Q: The target is small ribosomal subunit protein bS16 from Candidatus Roizmanbacteria: MATTLRLFKIGKKGYHTFKIVAVDRRYKADGDYIEALGAYNPNVDPVAFELKKERFEYWTNKGAIISEGLGKLLKNKDIKKKL

The starting binder is a nanobody: EVQLVESGGGLVQPGGSLRLSCAASGSTSGILTMAWYRQAPGKGRELVAGIYQYDVILYADSVKGRFTISRDNAKNTLYLQMNSLRPEDTAVYYCAFNIEDPRTGTVRRYWGQGTLVTVSS

This is the structural model for those sequences.
Amino acid sequence: MATTLRLFKIGKKGYHTFKIVAVDRRYKADGDYIEALGAYNPNVDPVAFELKKERFEYWTNKGAIISEGLGKLLKNKDIKKKL
Amino acid sequence: EVQLVESGGGLVQPGGSLRLSCAASGSTSGILTMAWYRQAPGKGRELVAGIYQYDVILYADSVKGRFTISRDNAKNTLYLQMNSLRPEDTAVYYCAFNIEDPRTGTVRRYWGQGTLVTVSS
């Protein structure tokens, strides 16, 4: 499986948000992705976070790699509460 | 090959607790995911809790706050601590591991035989 789950940065200087996406590991630098699995906005309090748990499970069960950045986000204590 | 054996099921009163164990034996290098599923009579099998890469843990909404998934890597054992049990938690509970063969990169899913949990007065 060449699929990676990762954060995809969106927005402008000083106000970035993120999609959580599944991408082909070989082409992730092109900005293309297979599927959006959620969203993360660190600019609001409390932070906005959504994850499609069924789609996350689907990809990880097929062997998709979780990026270090996404892994760290999902283990953050405030985000972990939402899982 | 990998074999998974669940234990710890039984009959318990509402509000009670049980601890399930899932022992893995065989070729256990390459574990990607470890999870508990359950299947109530007449229903499909559903995820209860899972441990993923980077120790990311997910719970089904119906069990969040009452169940705790954990593991002991030295023993290749997965646990599910179930507290505040309710009649709707009655089901056969299965553990599942997804394991990557390092030689081929093929991911295979292994299931245990299941252990029955009955929550009843």
């Amino acid at each position: 499986m060449a699929t990676t789950l990762r954060l995809f940065k969106i927005g402008k200087k000083g106000y970035h948000t993120f999609k959580i996406v599944a991408v082909d590991r070989r082409y992730k630098a092109d900005g293309d992705y297979i599927e959006a699995l959620g969203a993360y906005n660190p600019n609001v309090d409390p932070v906005a976070f959504e994850l499609k748990k069924e789609r996350f499970e689907y990809w990880t069960n097929k062997g998709a790699i979780i990026s270090e950045g996404l892994g760290k986000l999902l283990k953050n204590k405030d985000i972990k509460k939402k899982l | 090959e990998v074999q998974l054996v669940e234990s710890g099921g039984g009959l318990v009163q509402p509000g009670g607790s049980l601890r399930l164990s899932c022992a893995a034996s065989g070729s256990t290098s390459g574990i990607l995911t470890m999870a508990w599923y359950r299947q109530a009579p007449g229903k499909g099998r559903e995820l209860v809790a899972g441990i993923y890469q980077y120790d990311v843990i997910l719970y089904a909404d119906s069990v969040k706050g009452r169940f705790t998934i954990s593991r002991d890597n030295a023993k290749n054992t997965l646990y599910l601590q179930m507290n505040s049990l309710r009649p709707e938690d009655t089901a056969v509970y299965y553990c599942a591991f997804n394991i990557e063969d390092p030689r081929t990169g093929t991911v295979r899913r292994y299931w245990g035989q299941g252990t029955l949990v009955t929550v009843s007065s």

Where do they meet?

A: Mostly on the target's helices, around K53, F56, E57, T60, N61 and L74, and the loop containing I66. The nanobody uses CDR2 and nearby framework, with a little CDR1 and CDR3. Numbering is sequential along each chain, with no antibody scheme. Every structure and outcome here comes from computational prediction, not from an assay. Each variant is compared with the template, the best design so far.

Q: Binder Y52, in CDR2, rests against target F56 and T60. What does Y52G do?

A: It ranks far worse, and no reliable binding pose emerges. Losing the ring probably leaves that helix face uncovered, and glycine may also loosen the loop.

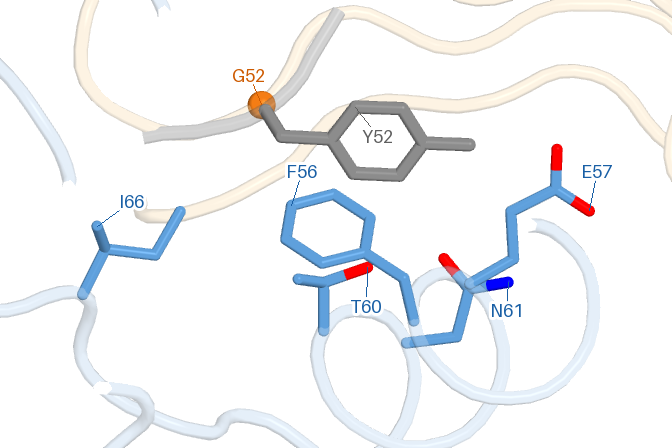
Y52G near target F56, T60 and I66, with the old side chain gray, the new one orange and target residues blue. Each close-up shows one of several predicted models, with close polar atoms joined by dashes; only those that persist from model to model count as bonds in the text.

Q: L58, also in CDR2, lies against target K53, F56 and L83. How about L58F?

A: Predicted binding is worse. The ring touches target L51, F56 and L83 but leaves K53, which also loses its hydrogen bond to binder Y59's backbone. New hydrogen bonds form elsewhere, yet the extra bulk seems to disturb the fit.

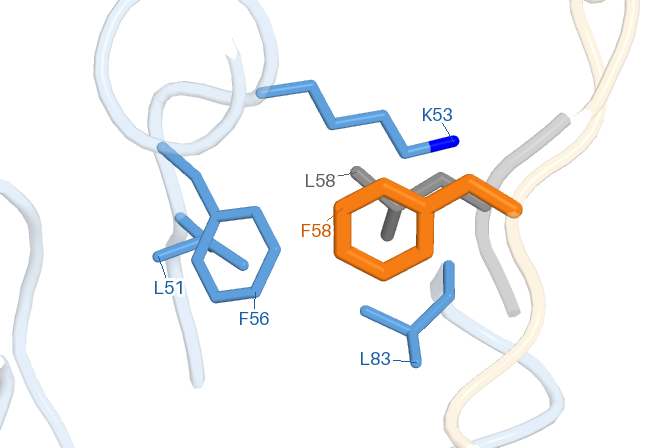
L58F with target L51, K53, F56 and L83.

Q: And V56S? This CDR2 valine contacts target F56 and L74.

A: That variant ranks far worse. Serine keeps only the contact with target L74. A small polar group is likely a poor partner for this greasy patch.

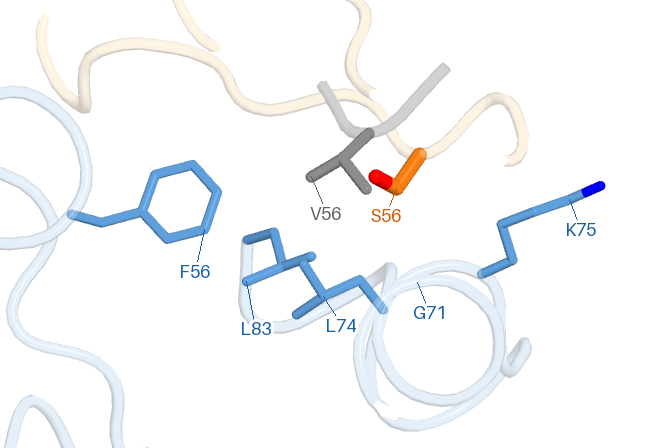
V56S with target F56, L74 and K75.

Q: R109, in CDR3, just grazes target N61. What happens with R109K?

A: The ranking hardly moves, so the template stays. Lysine keeps the positive charge and hydrogen-bonds to target N61, apparently to little benefit.

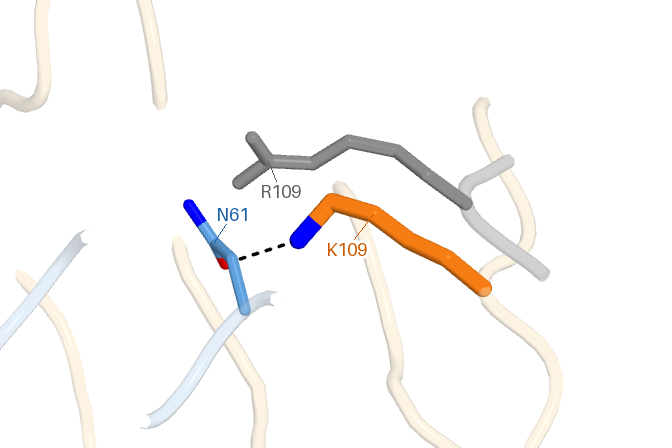
R109K beside target N61.

Q: T104, also in CDR3, has no lasting contact with the target. What about T104D?

A: Predicted binding is about the same, and the swap is left out. Aspartate makes no consistent contact either, so its charge presumably goes unfelt.

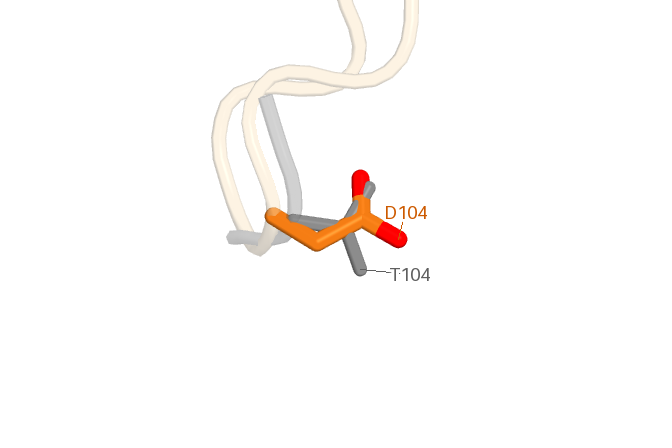
T104D, with no target residue close enough to draw.

Q: What does L58Q do to the leucine's place against target K53, F56 and L83?

A: The variant ranks far worse and has no dependable pose. Glutamine is close in size, but its polar amide probably suits these hydrophobic surfaces badly.

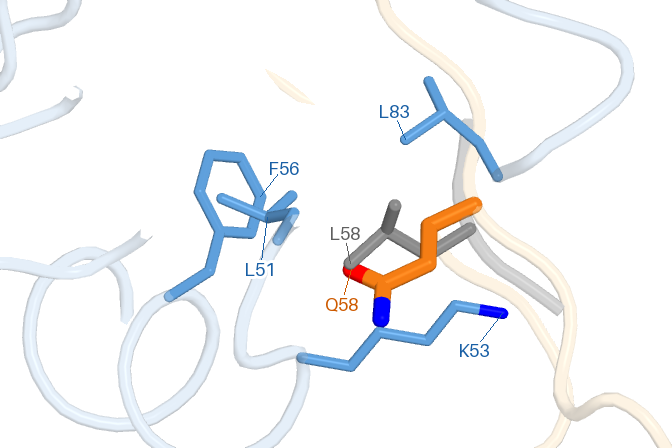
L58Q with target L51, K53, F56 and L83.

Q: V56I adds one carbon to the valine touching target F56 and L74. How does it fare?

A: It is predicted to bind better and becomes the template. Isoleucine keeps both contacts and reaches target I66 and K75, likely filling the hydrophobic patch more fully. Binder D55's backbone now hydrogen-bonds to target K75, though a few nearby contacts drop away.

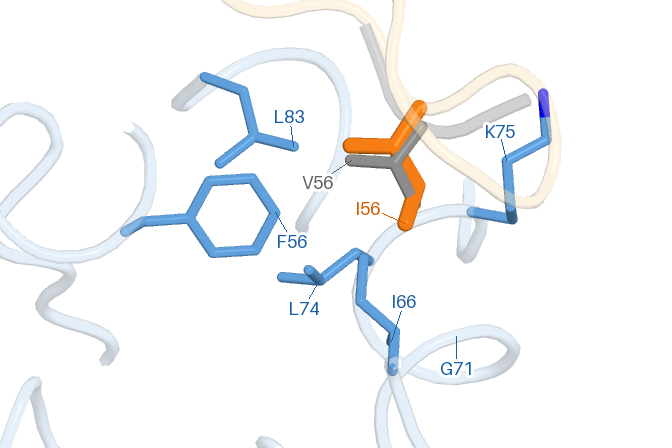
V56I with target F56, I66, L74 and K75.

Q: With binder I56 against target F56, I66, L74 and K75, what about its isomer, I56L?

A: Far worse in the ranking. Leucine holds target F56 and L74 and gains L83, but loses I66 and K75, and binder D55's hydrogen bond goes. Shape seems to matter as well as greasiness: valine and isoleucine both branch next to the backbone, whereas leucine branches farther out.

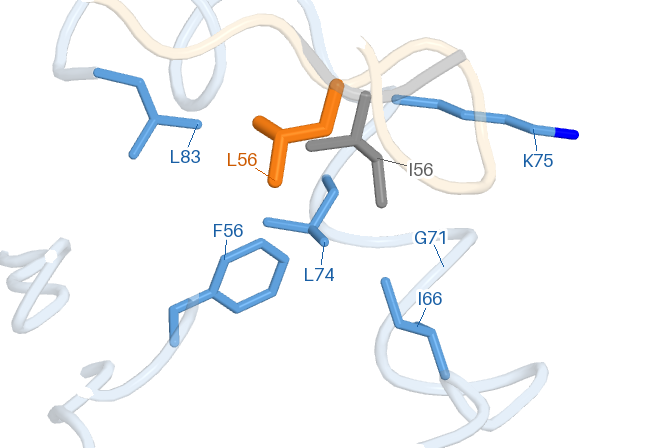
I56L with target F56, I66, L74, K75 and L83.

Q: CDR2's I57 only brushes target L83. What does I57F bring?

A: No real change in rank, so isoleucine stays. The ring also just skims target L83, suggesting that this side chain lies largely outside the interface.

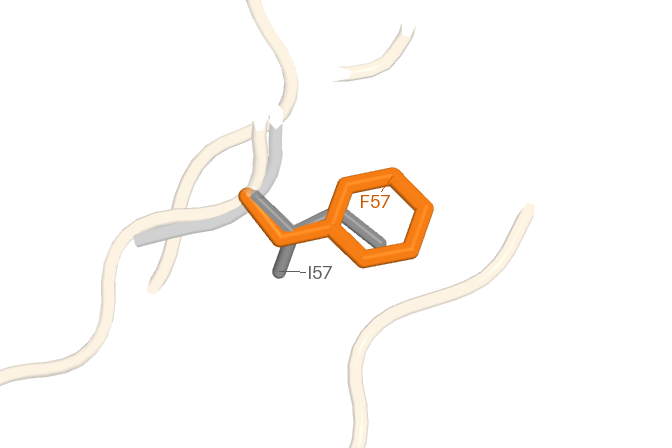
I57F, with no target residue near enough to draw.

Q: And L58W, where leucine meets target K53, F56 and L83?

A: Predicted binding is far worse, with no trustworthy pose. Tryptophan is hydrophobic but probably too large for the space.

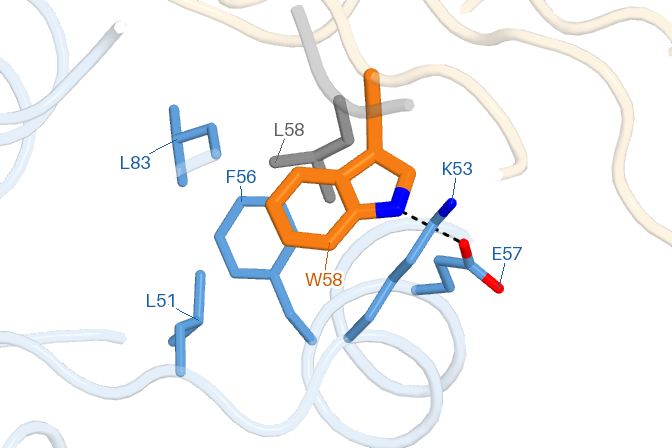
L58W with target K53, F56, E57 and L83.

Q: In the current template, CDR1's T33 makes only glancing contact with target T60 and N61. What does T33I do?

A: It ranks better and is carried forward. Isoleucine settles against target T60, and binder Y52 regains its contact there, while binder N98 stops packing against target N61. The larger nonpolar side chain plausibly covers the threonine's methyl group more fully.

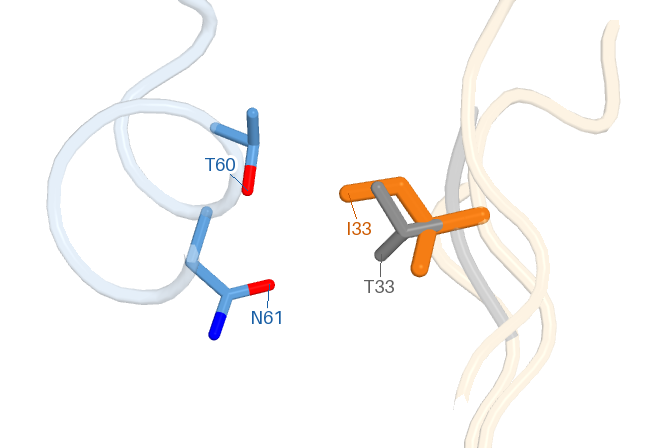
T33I beside target T60 and N61.

Q: Its CDR1 neighbour L32 has no regular target contact. How does L32R fare?

A: This variant is predicted to bind better, making it the new template. Arginine lightly touches target G63, A64 and I65, and binder Y54 regains contact with target E68. Such faint contacts don't clearly explain the gain, though arginine may suit an exposed edge better than leucine.

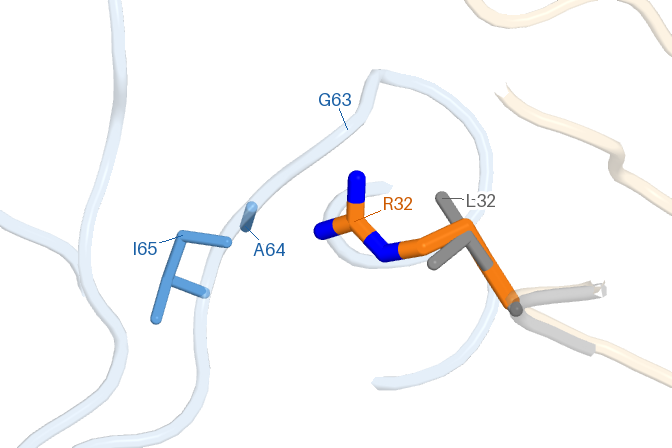
L32R near target G63, A64 and I65.

Q: Binder Y52 sits on target F56 and T60. What about Y52V?

A: The design ranks far worse, and its pose is uncertain. Together with the glycine result, this suggests the spot needs tyrosine's size or flat ring, which a small hydrophobic residue cannot supply.

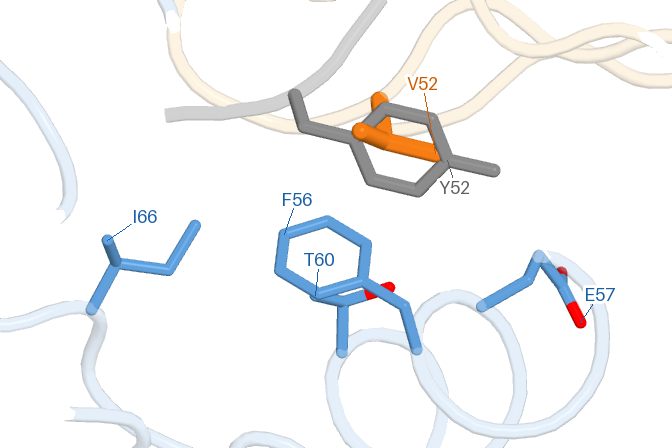
Y52V with target F56, E57, T60 and I66.

Q: What if L58, against target K53, F56 and L83, is swapped as L58N?

A: It is predicted to bind far worse. Asparagine still touches target K53 and F56 but loses L83. As with glutamine, an amide probably cannot replace leucine's hydrophobic contact.

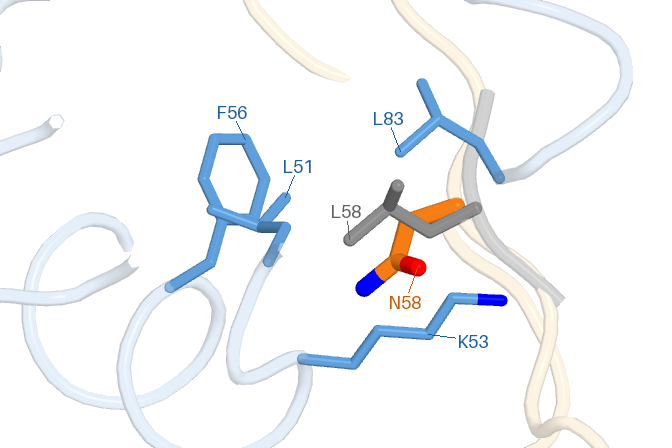
L58N with target L51, K53, F56 and L83.

Q: D55, in CDR2, hydrogen-bonds to target K75 through its backbone. What comes of D55I?

A: The variant ranks far worse. Isoleucine leans on target K75 without that bond, and binder Y54 loses its hold on target I66 and S67. Aspartate may support the loop's turn, and its charge may complement the lysine.

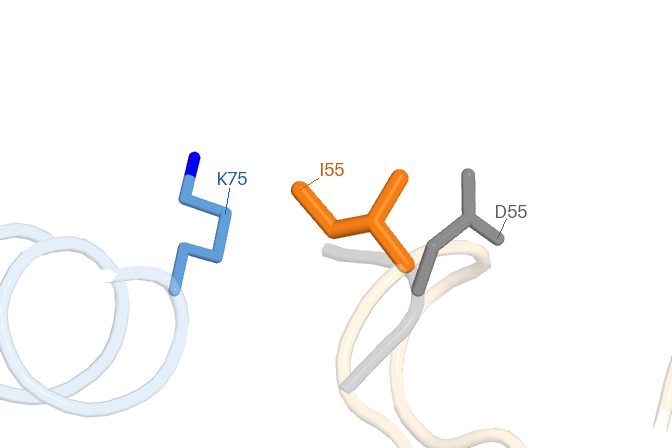
D55I beside target K75.

Q: The template has changed since L58F first came up, though the leucine still touches target K53, F56 and L83. What does that swap do now?

A: It ranks far worse. The ring keeps all three contacts and adds target L51, but binder Y37 loses its hydrogen bond to target N61. Again, the added bulk may shift the binder enough to cost contacts elsewhere.

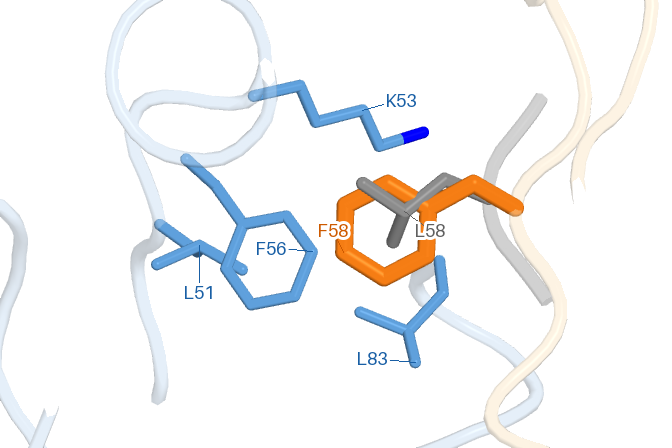
L58F in the updated template, with target L51, K53, F56 and L83.

Q: Which design comes out best overall?

A: The one combining V56I, T33I and L32R. It ranks far better than the start, and its interface is predicted with confidence: EVQLVESGGGLVQPGGSLRLSCAASGSTSGIRIMAWYRQAPGKGRELVAGIYQYDIILYADSVKGRFTISRDNAKNTLYLQMNSLRPEDTAVYYCAFNIEDPRTGTVRRYWGQGTLVTVSS

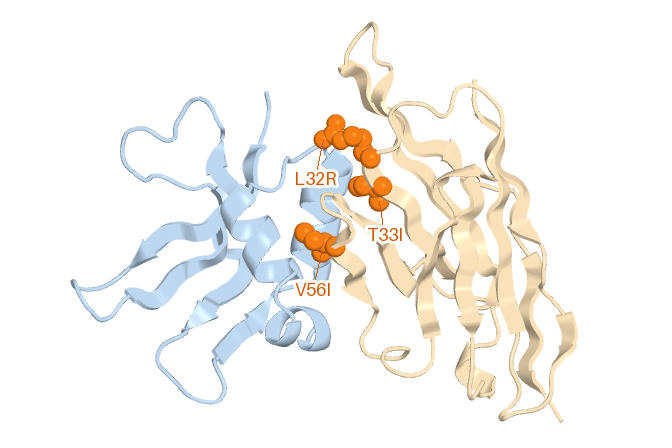
The final complex, with the target pale blue, the binder pale orange and side chains that differ from the start as orange spheres.

Q: So what does this target want from a binder?

A: The predictions favor a closely fitted hydrophobic centre built from CDR2. That means tyrosine at binder position 52 over target F56 and T60, isoleucine at 56 against target I66, L74 and K75, and leucine at 58 against target K53, F56 and L83. Around it, they favor aspartate at binder position 55, isoleucine at 33 and, for less clear reasons, arginine at 32.

Polar contacts border this centre, though no swap tests them directly. Binder Y37 hydrogen-bonds to target E57 and N61, binder Q53 and Y54 bond to the backbone of target I66, and binder D61 forms a salt bridge with target K53.

The swaps at binder positions 57, 104 and 109 make little predicted difference. On these predictions, the things to avoid are small residues at 52, serine or leucine at 56, isoleucine at 55, and amides or aromatic rings at 58.